Researcher: The target is a type II toxin-antitoxin system RelE/ParE family toxin from Bacteroidota.
Target sequence: MPLKYLLSREAEDDLLDAYDWYEQQRVGLGEEFLESMESARETILKNPETYRIRYKKRIRAFLVNRFPYLILYILENETVNVVAIFHTSRNPRILIKRFGK
The starting antibody Fv, VH and VL: VH: QVQLVESGGNVVQPGRSLRLSCTASGFSFRLYGMHWVRQAPDKGLEWVAIIKLNENKKFYADSVKGRFTISRDNSKDTLYLQMNSLRAEDTAVYYCAKAPLGTGGRSGMDVWGQGTTVTVSS VL: DIQMTQSPSTLSASVGDRVTITCRASQSISNKLAWYQQKPGKAPKLLIYKASNLESGVPSRFSGSGSGTEFTLTISGLQPDDFATYYCQQYNSLVTFGQGTKVEIK
The structures, and every verdict on whether a replacement strengthens, weakens or preserves binding, are computed, not measured.

Researcher: The first trial is S to V at position 28 of VH, counting straight along the chain. This is in CDR-H1. How does it fare?

Modeller: It ranks worse than the starting design, which stays the template. In the template, VH S28 hydrogen-bonds to the target's E12, a helix residue, and packs against it. V is similar in size but cannot make a side-chain hydrogen bond, which probably explains the drop. The model gives no reliable position for V28, so its new contacts are unknown.

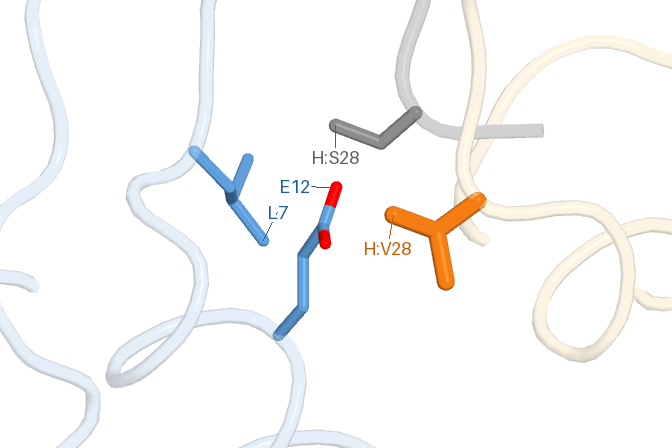
S to V at position 28 of VH, near the target's L7 and E12, with the old side chain gray, the new one orange and the target's residues blue. Each close-up shows one of several predicted models, with close polar atoms joined by dashes; the discussion ignores those that don't recur across predictions.

Researcher: Next, still in CDR-H1, L to F at position 31 of VH. What does the larger aromatic side chain do?

Modeller: Predicted binding is greatly reduced, and the template is kept. VH L31 sits among the target's L7, E12, L15 and L16, a largely greasy patch. F is also greasy, so lost hydrophobicity is an unlikely cause; its bulkier, flat ring may not fit the space L fills. That is an inference, since F31 has no dependable modelled placement.

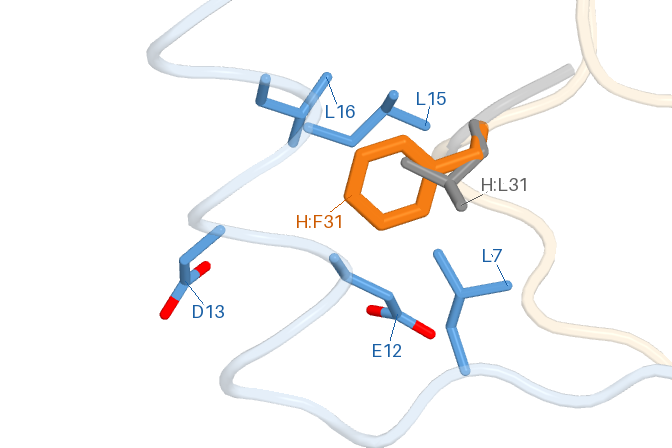
L to F at position 31 of VH, laid onto the earlier design's pose, near the target's L7, E12, D13, L15 and L16.

Researcher: Now two replacements in VH: S to D at position 28, and K to H at position 52 in CDR-H2.

Modeller: The pair is strongly disfavored by the calculation, so the template doesn't change. Before the change, S28 bonds to the target's E12 and K52 forms a salt bridge with the target's E31. D28 would bring negative charge toward an acidic residue, while H52 carries positive charge less dependably than K. Either could contribute; the trial cannot separate them, and neither new side chain is placed with confidence.

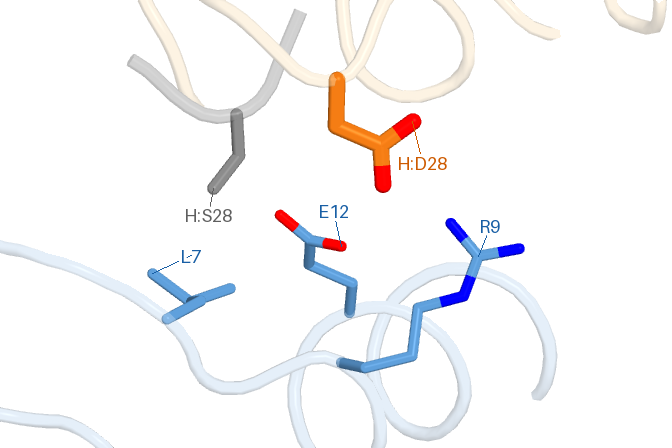
S to D at position 28 of VH, near the target's L7, R9 and E12.

Researcher: What about two greasy replacements in CDR-H1, S to L at position 28 and L to I at position 31 of VH?

Modeller: Together they rank worse, and the template stands. S28 loses its ability to hydrogen-bond to the target's E12 through its side chain, a plausible cost. L31 to I keeps the greasy character and changes only the shape, so its share is unclear. Neither residue has a trustworthy new pose.

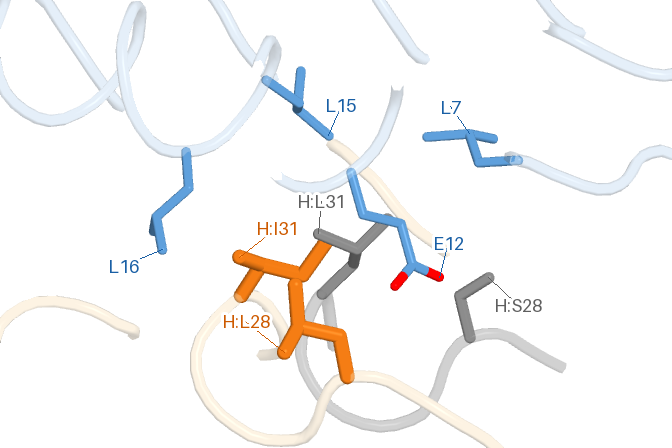
S to L at position 28 and L to I at position 31 of VH, near the target's L7, E12, L15 and L16.

Researcher: Then K to R at position 57 of VH, in CDR-H2. The charge stays the same; does anything else change?

Modeller: Predicted binding is improved, and this design becomes the template. R57 keeps the salt bridge that K57 makes with the target's E23 and also packs on V27, in a neighboring loop. The longer, broader R side chain probably covers more surface without giving up its charge. Elsewhere, VL K50 gains a salt bridge with the target's E42, while a few packing contacts from CDR-H1 disappear.

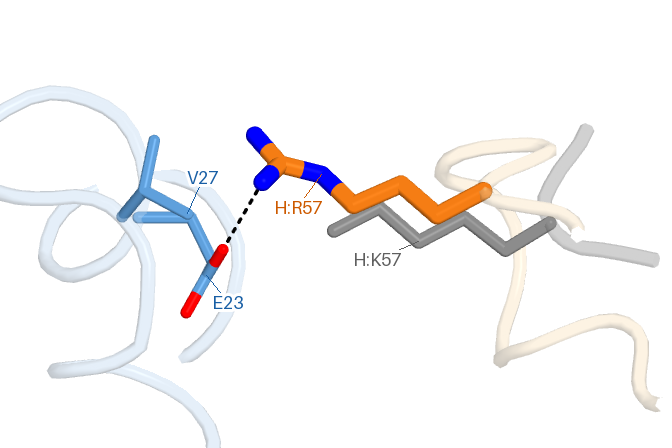
K to R at position 57 of VH, near the target's E23 and V27.

Researcher: On that template, N to K at position 54 of VH, in CDR-H2, together with S to A at position 56 of VL, in CDR-L2?

Modeller: Predicted binding is essentially unchanged, so neither replacement is carried forward. VH N54 has no lasting contact in the template, whereas K54 packs on the target's Y19 and forms a salt bridge with D20. VL S56 only grazes the target's P2, and A56 loses even that. The contacts don't explain why the new salt bridge brings no gain.

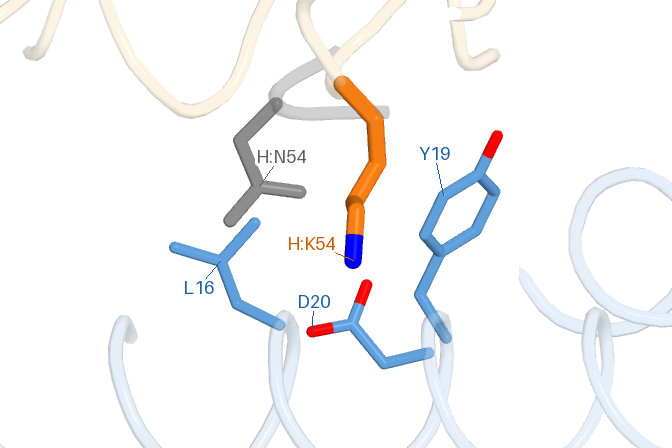
N to K at position 54 of VH, near the target's L16, Y19 and D20.

Researcher: Three VH replacements come next: R to Y at position 30, L to W at position 53 and R to K at position 106.

Modeller: The trio ranks far worse, leaving the template in place. VH R30 makes salt bridges with the target's E12 and D13 and packs on L16; Y30 cannot supply that positive charge, a likely loss. VH L53 packs on the target's Y19 and L34, and W is much larger. R106, in CDR-H3, has no steady contact here. With no reliable pose for the new residues, the damage can't be divided among them.

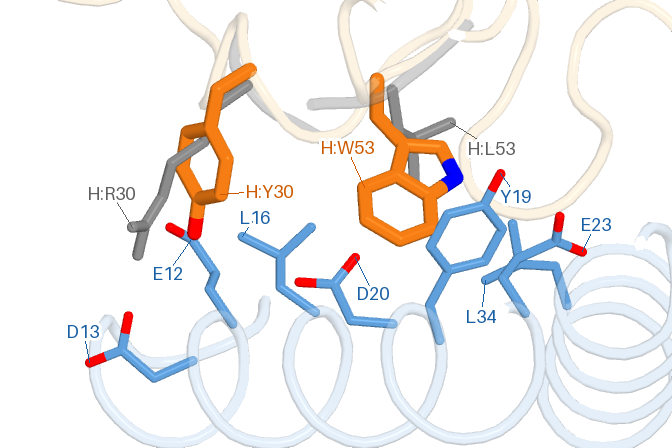
R to Y at position 30 and L to W at position 53 of VH, laid onto the earlier design's pose, near the target's E12, D13, L16, Y19, D20, E23 and L34.

Researcher: And two F replacements in VH, L to F at position 53 and G to F at position 104, the latter in CDR-H3?

Modeller: They are heavily disfavored by the calculation, and the template holds. F53 still packs on the target's Y19 and picks up L16, but loses L34. F104 packs on E31, which G104 hardly reaches. Yet the whole binder shifts, and salt bridges from VH R57 to E23 and from VL K50 to E42 vanish. The added bulk may force that shift, though the trial doesn't show which F is responsible.

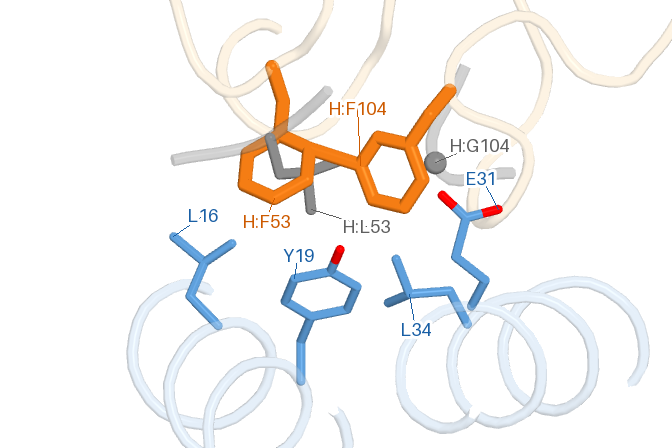
L to F at position 53 and G to F at position 104 of VH, near the target's L16, Y19, E31 and L34.

Researcher: How about E to Y at position 55 of VH, in CDR-H2?

Modeller: No real change in rank, so the template is retained. Neither E55 nor Y55 holds a steady contact with the target, which fits the neutral result. Some neighbors do gain contacts: R30 hydrogen-bonds to the backbone of the target's R9, L53 packs on L16 and N54 hydrogen-bonds to D20. Why these add nothing to the ranking is not evident.

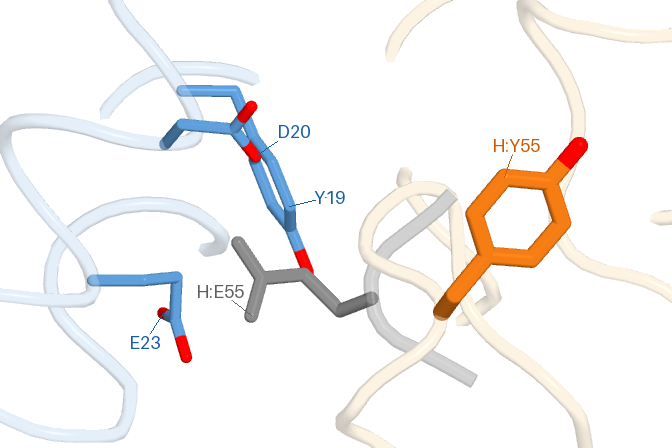
E to Y at position 55 of VH, near the target's Y19, D20 and E23.

Researcher: Position 31 of VH again, L to F, this time alongside R57. Does the new background matter?

Modeller: It doesn't rescue the replacement: predicted binding is again far lower, and the template remains. L31 now packs on the target's E12 and L16, and F31 once more lacks a confident placement. A poor fit for the larger ring remains the simplest inference.

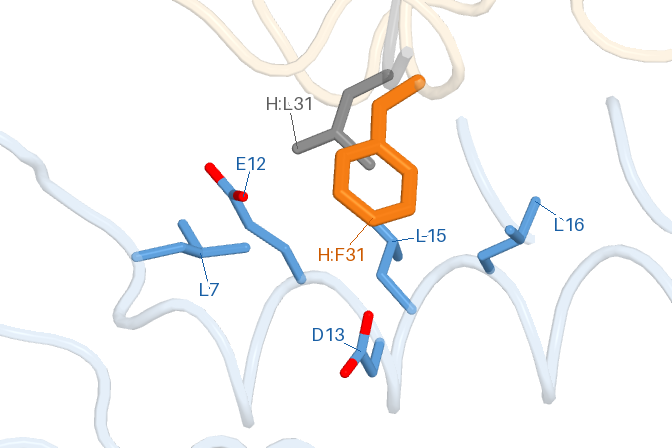
L to F at position 31 of VH on the later template, near the target's L7, E12, D13, L15 and L16.

Researcher: Next, K to T at position 52 and G to S at position 102 of VH, the second in CDR-H3.

Modeller: The pair ranks about level with the template, which stays. T52 gives up K52's salt bridge with the target's E31 and makes only slight contact. G102 loses a backbone-to-backbone hydrogen bond with the target's E35, while S102 packs on L34. VH R30 also packs on R9. Gains and losses may offset each other, but the trial doesn't isolate them.

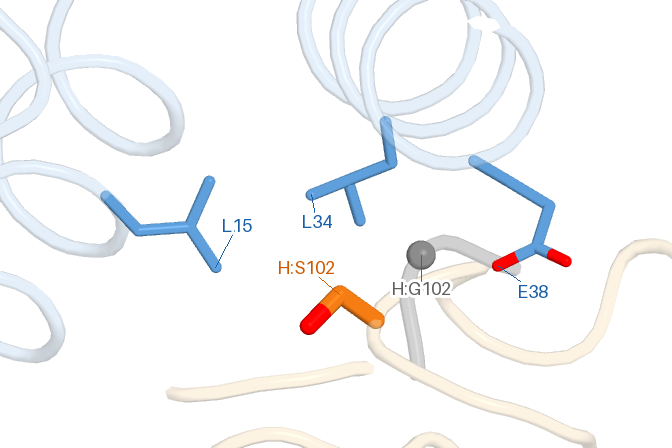
G to S at position 102 of VH, near the target's L15, L34 and E38.

Researcher: What if both VH L31 and VH G102 become A?

Modeller: This double replacement ranks worse, and the template is unchanged. A31 drops the packing that L31 makes on the target's E12 and L16, probably because its side chain is too short. A102 loses the backbone bond to E35 and only skims E31 and L34. VL K50 also loses its salt bridge with E42, although R30 gains contacts with R9 and E12. The two replacements' shares remain unresolved.

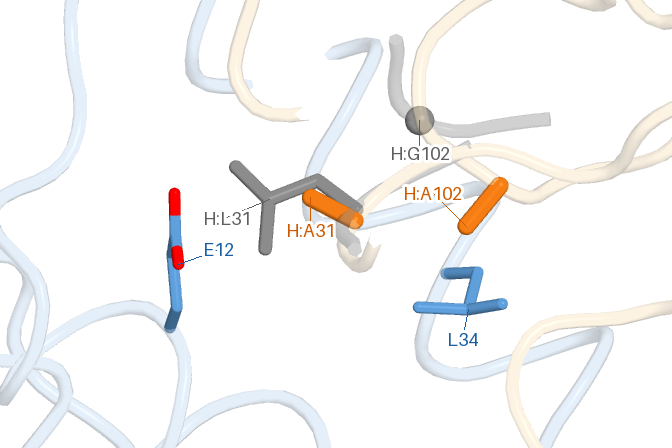
L to A at position 31 and G to A at position 102 of VH, with the old binder laid onto the new pose, near the target's E12 and L34.

Researcher: Then G to Q at position 102 of VH, by itself?

Modeller: Predicted binding is about the same, so G102 stays in the template. Q102 loses the backbone bond to the target's E35 and makes only light contact with L7, L15, L34 and E38. Its polar end may suit this partly greasy area poorly, leaving its extra length with little benefit.

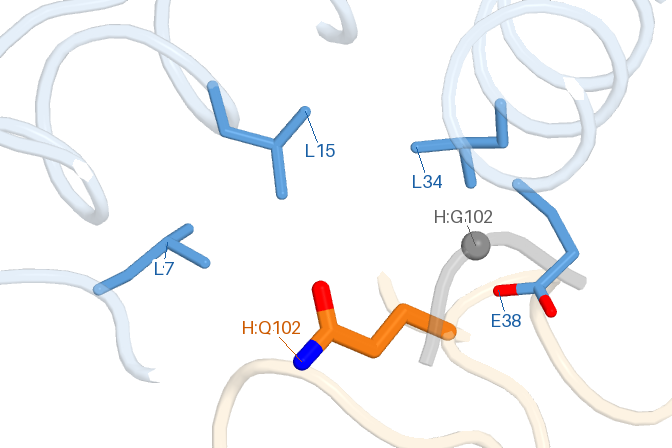
G to Q at position 102 of VH, near the target's L7, L15, L34 and E38.

Researcher: G to S at position 102 of VH returns, now with S to T at position 56 of VL.

Modeller: The calculation sees little difference, and the template is kept. S102 again swaps the backbone bond with the target's E35 for packing on L34, and neighboring VH T103 hydrogen-bonds to E31. VL T56 has no steady contact. S is small, so it probably offers too little surface to gain much.

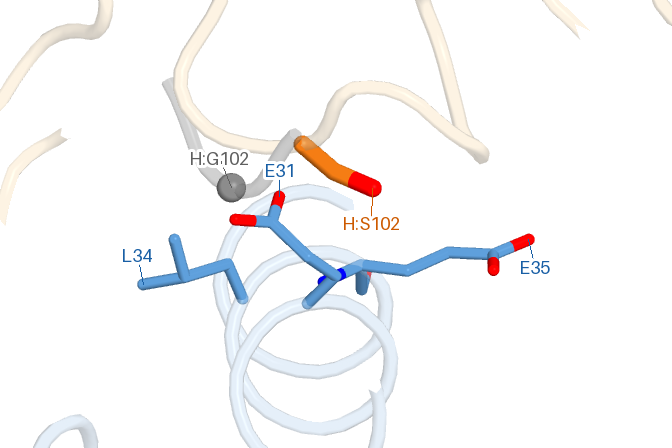
G to S at position 102 of VH, with the old binder laid onto the new pose, near the target's E31, L34 and E35.

Researcher: Now three in VH: R to L at position 30, L to Y at position 101 and G to S at position 102.

Modeller: Predicted binding falls sharply, so none is adopted. L30 cannot form R30's salt bridges with the target's E12 and D13, a likely contributor. VH L101 packs on the target's L15 before the change, but Y101, like the other new residues, has no dependable pose. S102 is near neutral in its other pairings, yet the blame here still can't be assigned.

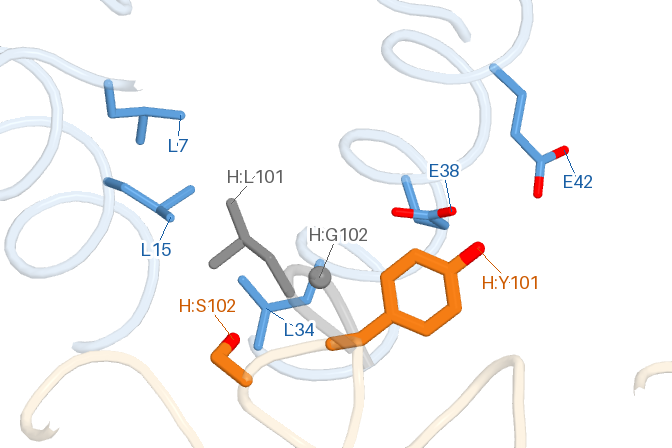
L to Y at position 101 and G to S at position 102 of VH, laid onto the earlier design's pose, near the target's L7, L15, L34, E38 and E42.

Researcher: In CDR-H3, G to L at position 102 and T to S at position 103 of VH?

Modeller: Predicted binding is improved, and both replacements enter the template. L102 trades the backbone bond with the target's E35 for packing on L15, M37, E38 and R41. Its greasy side chain plausibly suits L15 and M37 better than a small or polar one. Position 103 makes only slight contact before and after, but its effect isn't tested separately.

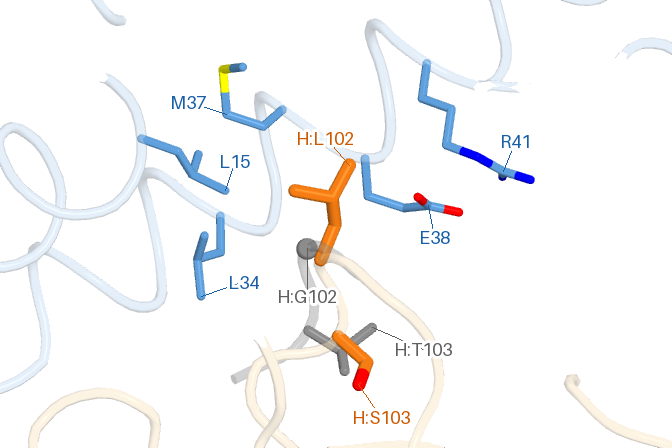
G to L at position 102 and T to S at position 103 of VH, near the target's L15, L34, M37, E38 and R41.

Researcher: From there, L to Y at position 102 and G to S at position 108 of VH, plus L to Y at position 94 of VL, in CDR-L3?

Modeller: This trio is favored by the calculation and becomes the template. Y102 keeps all of L102's packing and adds both packing and a hydrogen bond to the target's Y5, on a strand. An aromatic side chain with a polar hydroxyl plausibly suits this mixed surface. VH 108 and VL 94 touch nothing steadily before or after, though their effects aren't isolated. VH R106 loses a salt bridge with E35.

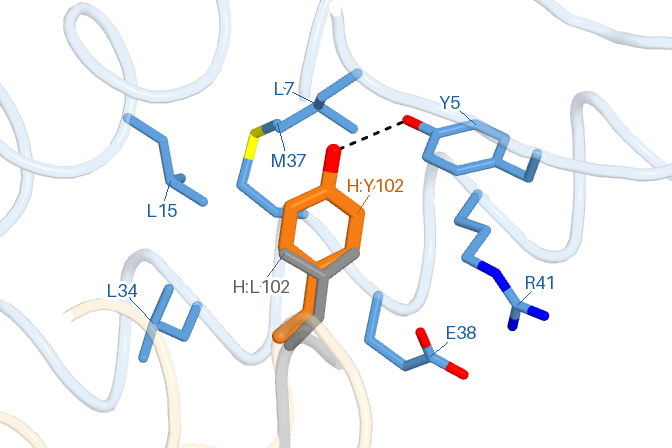
L to Y at position 102 of VH, near the target's Y5, L7, L15, L34, M37, E38 and R41.

Researcher: And Y to G at position 102 of VH, with everything else held fixed?

Modeller: It ranks far worse, so Y102 stays. G102 merely brushes the target's E31, L34 and E35, losing the hydrogen bond to Y5 and the packing on Y5, L15, M37, E38 and R41. R30 and R57 gain salt bridges with E12 and E23, but these don't compensate. Losing the whole side chain is the likely reason, and here the replacement stands alone.

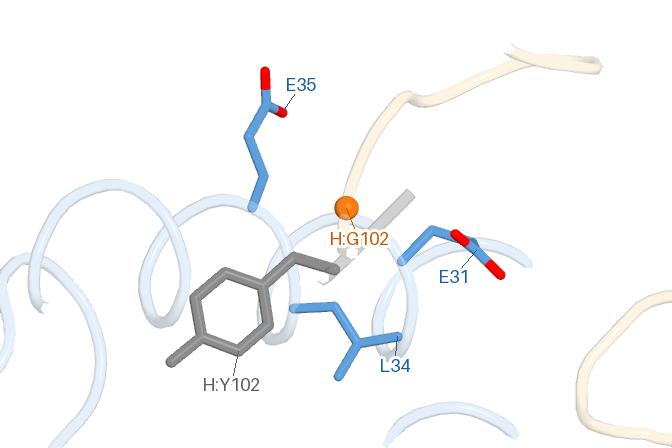
Y to G at position 102 of VH, with the old binder laid onto the new pose, near the target's E31, L34 and E35.

Researcher: Which design finishes as the overall best?

Modeller: The one with R57, Y102, S103 and S108 in VH and Y94 in VL. It ranks far better than the start.
Final VH and VL: VH: QVQLVESGGNVVQPGRSLRLSCTASGFSFRLYGMHWVRQAPDKGLEWVAIIKLNENRKFYADSVKGRFTISRDNSKDTLYLQMNSLRAEDTAVYYCAKAPLYSGGRSSMDVWGQGTTVTVSS VL: DIQMTQSPSTLSASVGDRVTITCRASQSISNKLAWYQQKPGKAPKLLIYKASNLESGVPSRFSGSGSGTEFTLTISGLQPDDFATYYCQQYNSYVTFGQGTKVEIK

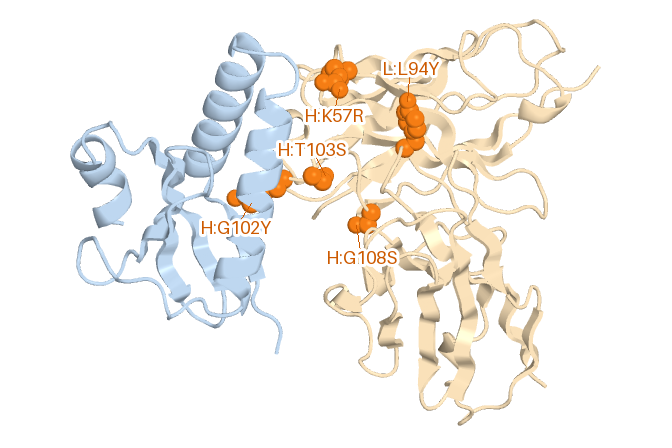
The whole final complex, with the target pale blue, the binder pale orange and the side chains that differ from the start shown as orange spheres.

Researcher: So what does this target want from a binder?

Modeller: The predictions favor a substantial, partly greasy side chain at VH 102, against the target's Y5, L15, M37, E38 and R41. Y has the clearest support, L also does well in combination, and S or Q brings no clear gain over G.

In CDR-H1, they favor keeping S28 beside the target's E12 and L31 against its helix. Avoid F at 31; A and I also appear in lower-ranked pairs. R30 suits the acidic E12 and D13, though its replacements are tested only in groups.

In CDR-H2, R57 is favored over K near E23 and V27. L53 suits Y19, and bulky aromatics there deserve caution, again from combined trials. Positive charge at VH 52 and VL 50 matches nearby acidic residues, but T52 ranks level in its pair, so K52 may not be essential. New contacts alone are no guarantee: K54 gains a salt bridge without a better rank.